Interviewer: An arginine on a target helix meets a tryptophan, a leucine and acidic side chains from our 94-residue minibinder. The target is a DUF2849 domain-containing protein from Alphaproteobacteria.

Target: MKGKVATANRLREGDIVYLTEGGEWSANLQDAWLVSGDDTELMARASKAEELRDVVAAYLIEVERVGDDLCALSQRERIRAAGPTV

Starting binder: SDEEEAEEVAALSEEEKEENEEILMRFIRKNRNWFVKQMSKYFPKSLLNKIFNVLEKIARKLFGKFSSTKVATMLVEMIDKAWDKLLEILKANQ

Predicted structure:
Amino acid sequence: MKGKVATANRLREGDIVYLTEGGEWSANLQDAWLVSGDDTELMARASKAEELRDVVAAYLIEVERVGDDLCALSQRERIRAAGPTV
Amino acid sequence: SDEEEAEEVAALSEEEKEENEEILMRFIRKNRNWFVKQMSKYFPKSLLNKIFNVLEKIARKLFGKFSSTKVATMLVEMIDKAWDKLLEILKANQ
């Protein structure tokens, strides 16, 4: 299943984070809110967090669910999300 | 709107400027640590730290002209470019 998730950096901590369905931001891509189809609300919530200065550089990335795992489609985003690959 | 942002930064008190610098320095340090950790599997830490020293110097130069939020965004963009360049080097070595 393919879709999009929102990613950003926390302003205060600098960490790479992903927007969860509950509205919090997590450093773990596996916690991300995967949205298939209309991503208007996903982007709106990410932009709101940026307006509130909780995060910076908020944008959407393409992600695929393979089994139980979320995997970013681009190598750049996979490395950005991951520690060492196993 | 660079001119508007520069005017807003110029209007900040010395205390506000110091607080914004502290936030940015923590942001820079955290992103350096992450950048080095991820890429040290492929490149020497000394090279990665030298690359990041250039990025930090640029960010500090921009700090007097832009808000800490804007400088942090610009730093992320510069990190992304350095990252993509390093990935190109890895592919070329295969």

How do they fit together?

Designer: That arginine, R76, faces binder helix 4, while binder helix 2 lies along the target's N9 to I16 stretch. Every structure and binding effect here is computed, with nothing measured. Each round alters the best design so far, the template.

Interviewer: Is D80N an upgrade over the starting template?

Designer: Yes, a large predicted upgrade, and it becomes the template. On helix 4, D80 forms a salt bridge with target R76. Neutral N80 gives that up, but still rests against R76 and hydrogen-bonds to target Y59. Elsewhere, binder T73 gains a hydrogen bond to the target's A57 backbone, and binder T69 and L87 meet target L11 and Q75, respectively.

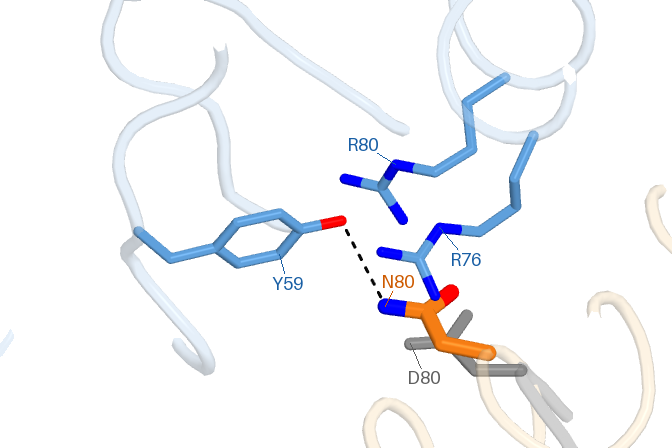
D80N near target Y59, R76 and R80, with the old side chain gray, the new one orange and target residues blue. Here and below, any dashes link polar atoms that lie close in one sampled model; only those that persist from model to model count as bonds in the text.

Interviewer: Is N80S worth synthesizing for tighter binding?

Designer: No, it is predicted to bind far worse. Serine still touches target R76 but loses the bond to Y59, probably because it is too short. N80 stays.

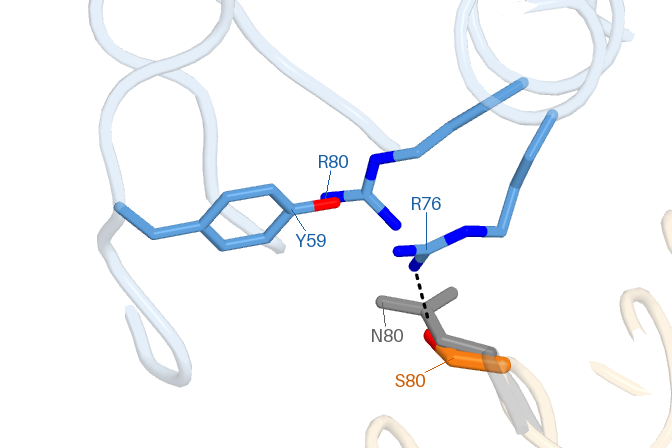
N80S beside target Y59, R76 and R80.

Interviewer: After K30N/K37W, does the binder attach better?

Designer: No, about as before in the predictions, so neither is kept. On helix 2, N30 trades packing against target G14 and D15 for a hydrogen bond to the E13 backbone. K37 only grazes target P84, and W37 finds no lasting partner. Binder Q38 gains a bond to the target's A82 backbone while binder I23 leaves target R12, so gains and losses may cancel.

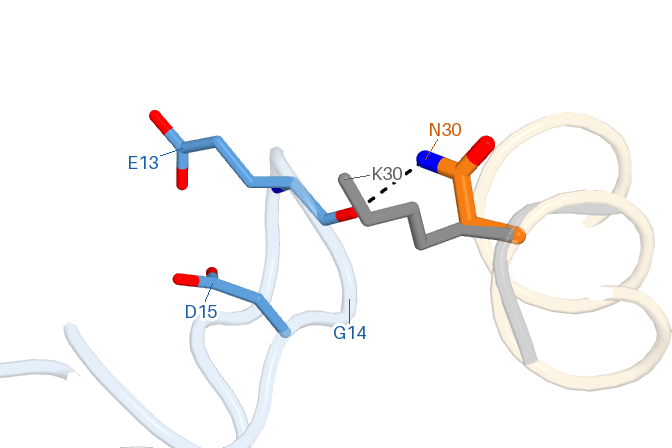
K30N beside target E13, G14 and D15.

Interviewer: Would I23W/W34Y compromise the binder's hold?

Designer: Yes, the predicted hold is far weaker. On the template's helix 2, I23 lies against target L11 and R12, and W34 spans target I16, R80 and A82 through P84. The variant cannot be placed reliably, so its contacts are unknown. Crowding at 23 or a smaller ring at 34 could be responsible.

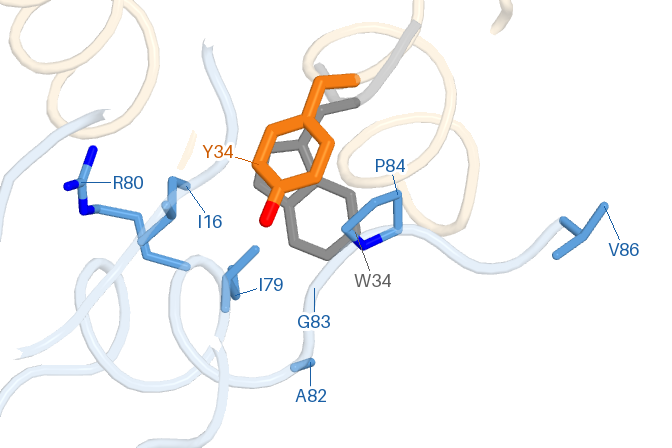
W34Y among target I16, I79, R80 and P84.

Interviewer: With N80Q/L87A, does the binder become less sticky?

Designer: Yes, far less sticky, as modelled. Q80 preserves the contacts with target Y59 and R76, whereas alanine at 87, further along helix 4, loses leucine's packing against target Q75, R76 and I79. That suggests L87A is costly, though neither substitution is isolated.

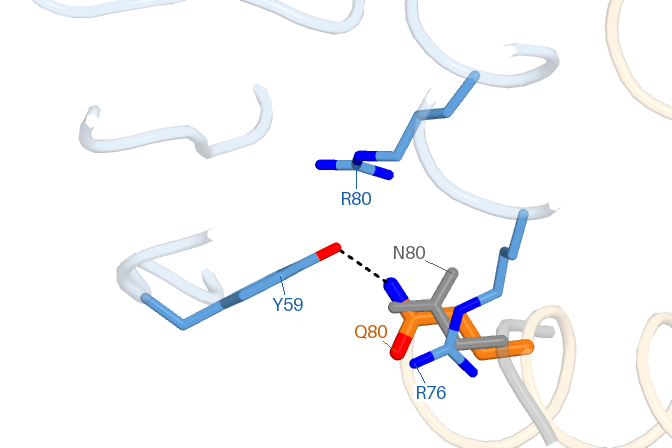
N80Q beside target Y59, R76 and R80.

Interviewer: Is N31L/N80D an upgrade over the template?

Designer: No, a large predicted downgrade, with no trustworthy placement on the target. N31, on helix 2, hydrogen-bonds to target N9 and the G14 backbone, which a leucine side chain cannot do. N80D reverses the favorable substitution that brings in target Y59. Both plausibly hurt.

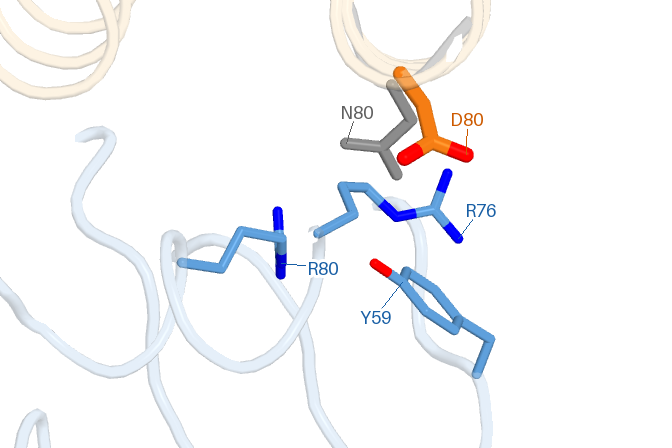
N80D laid onto the template's pose, near target Y59, R76 and R80.

Interviewer: Is I23V/R26E worth making for tighter binding?

Designer: No, computed binding is far worse. On helix 2, the shorter V23 keeps target L11 but loses R12, and E26 lacks even R26's faint touch on that arginine. Binder K30 shifts from target G14 to E13, and binder T73 gains a hydrogen bond to target E50. Poorer coverage of the target's R12 loop may explain the loss.

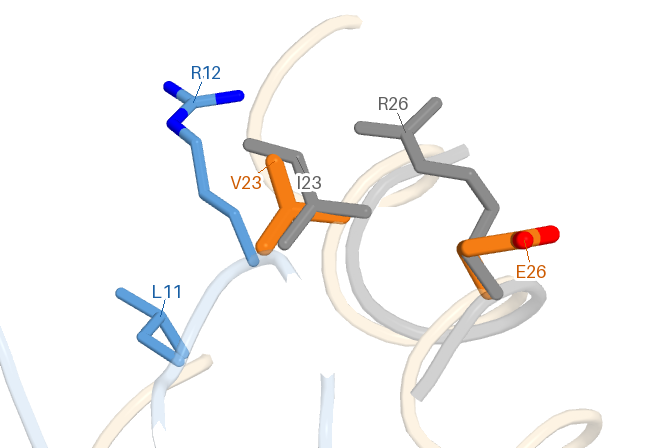
I23V/R26E beside target L11 and R12.

Interviewer: Does R26M/K30A make the binder attach better?

Designer: No, it is expected to attach far less well. M26 loses the light contact with target R12. K30 lies against target G14 and D15, while A30 merely brushes E13 and G14, so a methyl group may be too little to cover this turn.

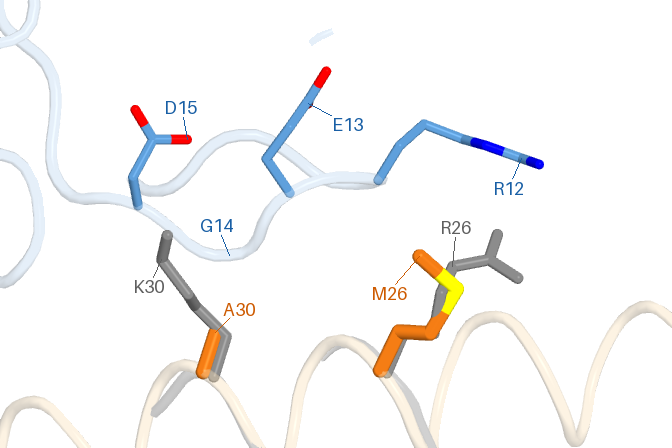
R26M/K30A beside target R12, E13, G14 and D15.

Interviewer: Would K30V/S68L compromise the hold?

Designer: Unlikely; the predicted hold tightens, and both enter the template. V30 keeps contact with target G14, though not D15. On helix 4, S68 has no stable partner, but L68 reaches target L11. Pairing those leucines plausibly buries nonpolar surface, although the credit cannot be divided between the substitutions.

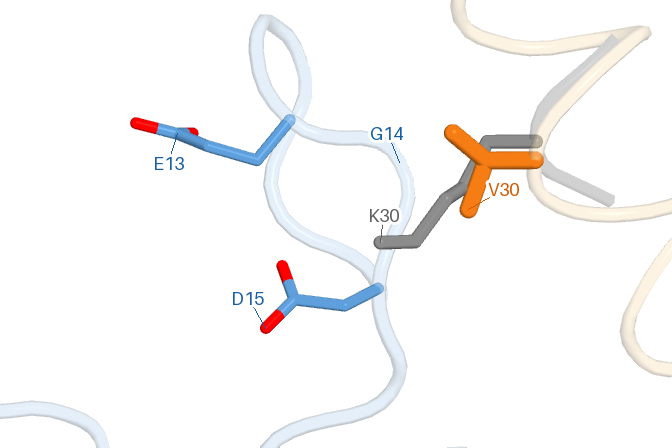
K30V beside target E13, G14 and D15.

Interviewer: Does T69V/W83I make the binder less sticky?

Designer: No, it is predicted to be stickier, and this becomes the template. Both sit on helix 4. V69 meets target R53 and V56 as threonine does, with a methyl replacing the hydroxyl. I83 keeps target R76 but loses I79, and binder W34 loses target G83. These contacts do not explain the gain.

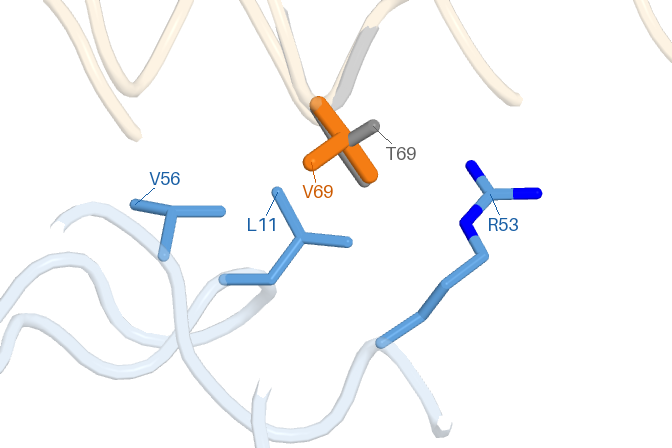
T69V beside target L11, R53 and V56.

Interviewer: Is L68Y an upgrade?

Designer: No, a sideways move in predicted binding, so L68 stays. Tyrosine covers target L11 as leucine does, while binder V69 loses target V56 and binder T73 loses its bond to the target's A57 backbone. The larger ring seems to bring no net benefit.

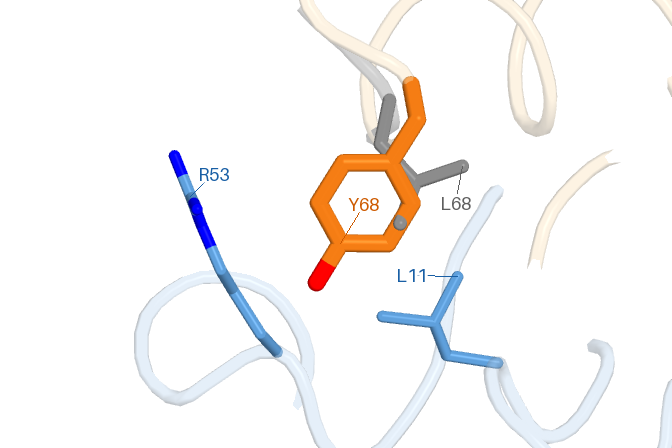
L68Y beside target L11 and R53.

Interviewer: Is K37T worth synthesizing for a tighter grip?

Designer: Probably not; modelled binding looks unchanged. In this template K37 leans on target P84, and threonine has no persistent contact. That packing appears dispensable, but K37 remains.

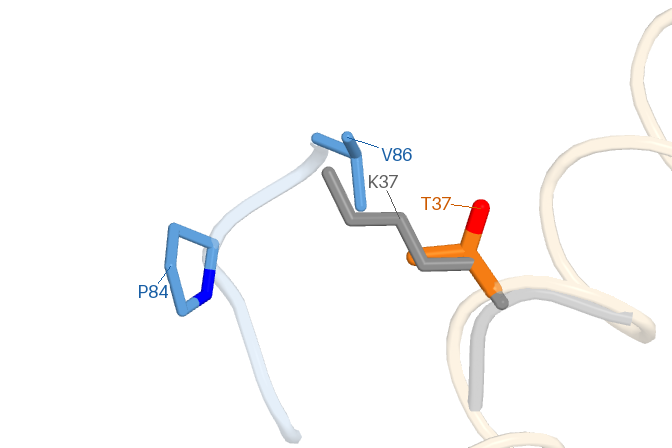
K37T near target P84 and V86.

Interviewer: After R29M, does the binder attach better?

Designer: No, it is predicted to attach about as before. Neither side chain at this helix 2 position steadily engages the target, and the template stands.

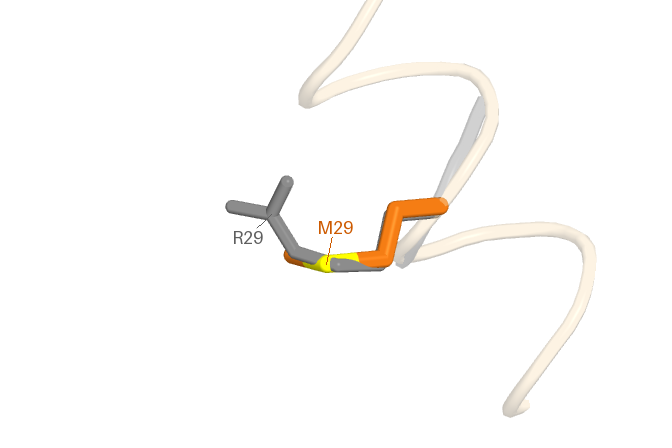
R29M, with no target residue close enough to draw.

Interviewer: Would N80E compromise the hold?

Designer: Unlikely; the computed hold stays about the same, so N80 remains. Glutamate keeps the hydrogen bond to target Y59 and adds packing there and a salt bridge with target R80. However, it sits near the negative target E77 and lacks N80's backbone hydrogen bond with target R76, against which binder D84 and L87 also stop packing. Reaching Y59 may matter more than charge, since aspartate and serine both miss that bond.

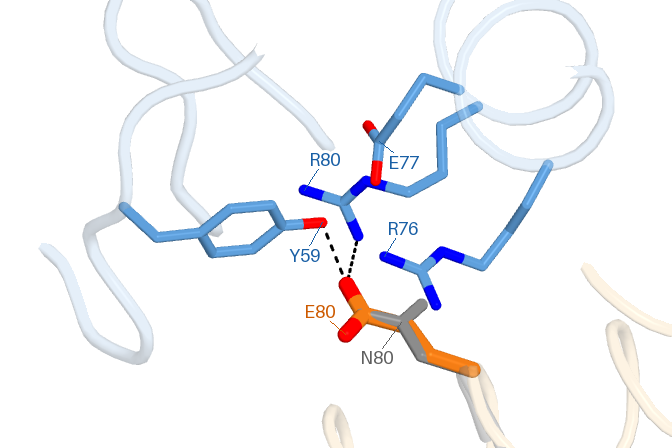
N80E among target Y59, R76, E77 and R80.

Interviewer: With N20Y/V69L, is the binder less sticky?

Designer: No, about equally sticky by prediction, and neither is adopted. N20 on helix 2 skims target R53, while Y20 has no settled contact. L69 keeps target V56 and exchanges R53 for E50, apparently an even trade.

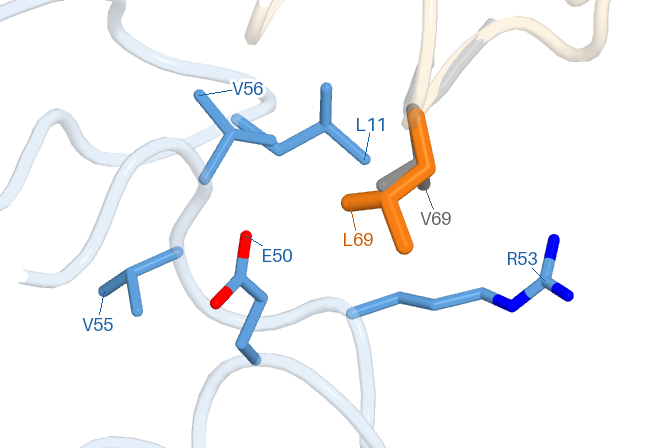
V69L among target L11, E50, R53 and V56.

Interviewer: Is L68V/V69A an upgrade?

Designer: No, predicted binding moves sideways, leaving the template as it is. V68 only just reaches target L11, and A69 keeps target R53 but loses V56. The contacts do not explain why thinner packing costs so little, which cautions against crediting L68 alone for the earlier gain.

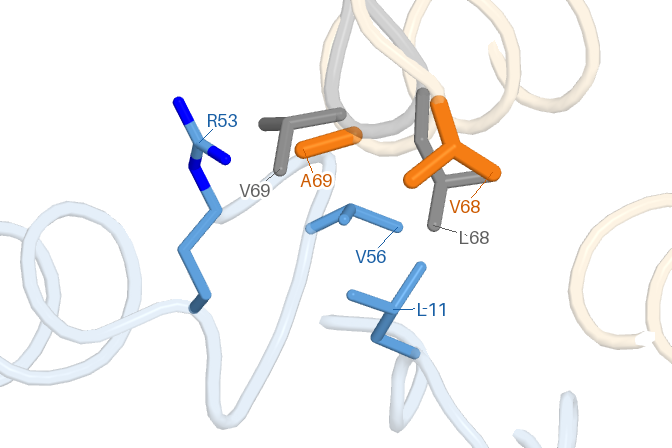
L68V/V69A beside target L11, R53 and V56.

Interviewer: Is K37F/L87V worth making for tighter binding?

Designer: Probably not; expected binding is unchanged, and neither carries forward. F37 meets target P84 as lysine does. V87 retains target Q75 but loses R76 and I79, while binder Q38 and V69 lose target I79 and V56, respectively. Leucine's full reach at 87 therefore seems unnecessary in this template.

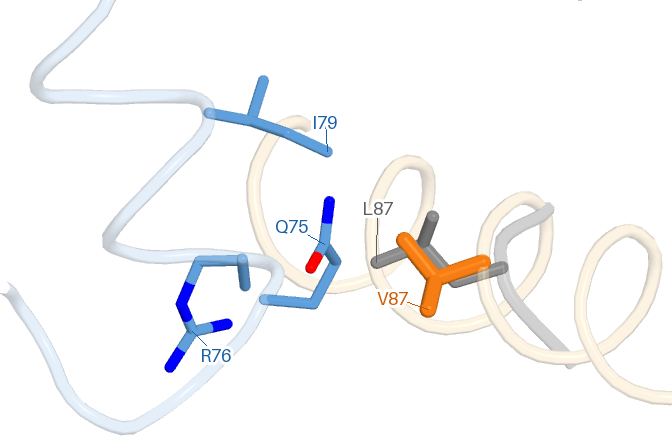
L87V beside target Q75, R76 and I79.

Interviewer: After F27Y/N31M, does the binder attach better?

Designer: No, far less well in the predictions. On helix 2, F27 nestles among target N9, L11, G14 and V56. Y27 bonds to the target's R10 backbone but loses N9 and V56. M31 touches target G14 without asparagine's hydrogen bonds. Binder I23 and V30 also lose packing, and binder R26 swaps its bond to the target's R12 backbone for an approach between like charges. A new bond from binder Q38 to the target's I79 backbone apparently cannot compensate.

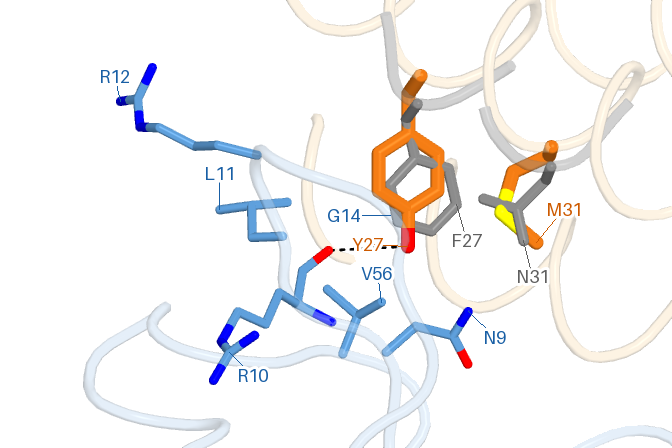
F27Y/N31M among target N9, R10, L11, R12, G14 and V56.

Interviewer: Would F27Y/L68Y compromise the hold?

Designer: Yes, the modelled hold weakens. Y27 again trades target N9 and V56 for the R10 backbone, and also touches R12. Y68 adds a bond to the backbone of target L11, a residue binder V69 now meets. Yet binder I23 loses target L11, V30 loses target G14, and N31 loses its bond to target N9. Since L68Y alone is neutral, F27Y is the likelier cause, perhaps because its hydroxyl unsettles a close fit.

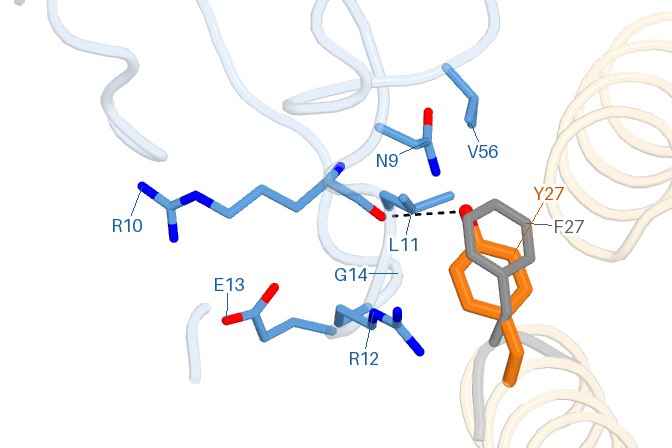
F27Y among target N9 through G14 and V56.

Interviewer: Which design ranks best overall?

Designer: The one carrying K30V/S68L/T69V/D80N/W83I. Its predicted binding is far better than the start's, and its interface is modelled with confidence.

Final binder: SDEEEAEEVAALSEEEKEENEEILMRFIRVNRNWFVKQMSKYFPKSLLNKIFNVLEKIARKLFGKFSLVKVATMLVEMINKAIDKLLEILKANQ

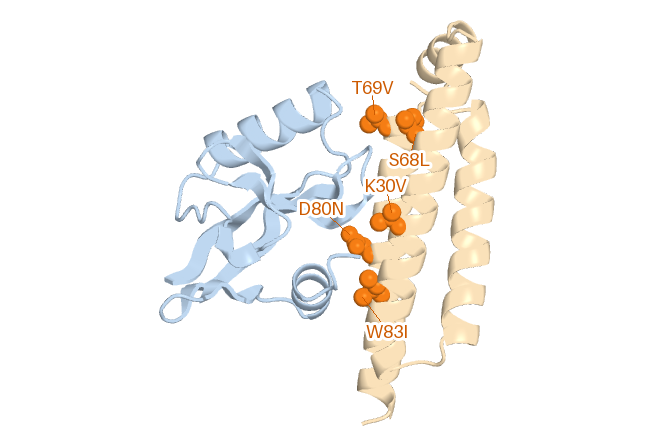
The final complex, with the target pale blue, the binder pale orange and side chains that differ from the start as orange spheres.

Interviewer: What does this target want from a binder?

Designer: On helix 2, the predictions favor a close fit around the target's N9 to G14 turn: isoleucine at 23, phenylalanine at 27, valine at 30, and asparagine at 31 for its hydrogen bonds. Binder R26 bonds to the target's R12 backbone, and the broad W34 ring covers target I16, I79, R80 and P84. Support for these comes from paired substitutions, so individual shares are uncertain.

On helix 4, they favor a side chain at 80 that hydrogen-bonds to target Y59, with asparagine and glutamate about equal. Nonpolar residues suit 68 and 69, near target L11 and V56, with some freedom in size. They also suit 83 and 87, around target R76, which forms a salt bridge with binder D84.

Binder positions 20, 29 and 37 look tolerant. The predictions argue against aspartate or serine at 80 and tyrosine at 27. Less certainly, they disfavor nonpolar replacements at 31, alanine at 30 or 87, and the substitutions tried at 23, 26 and 34.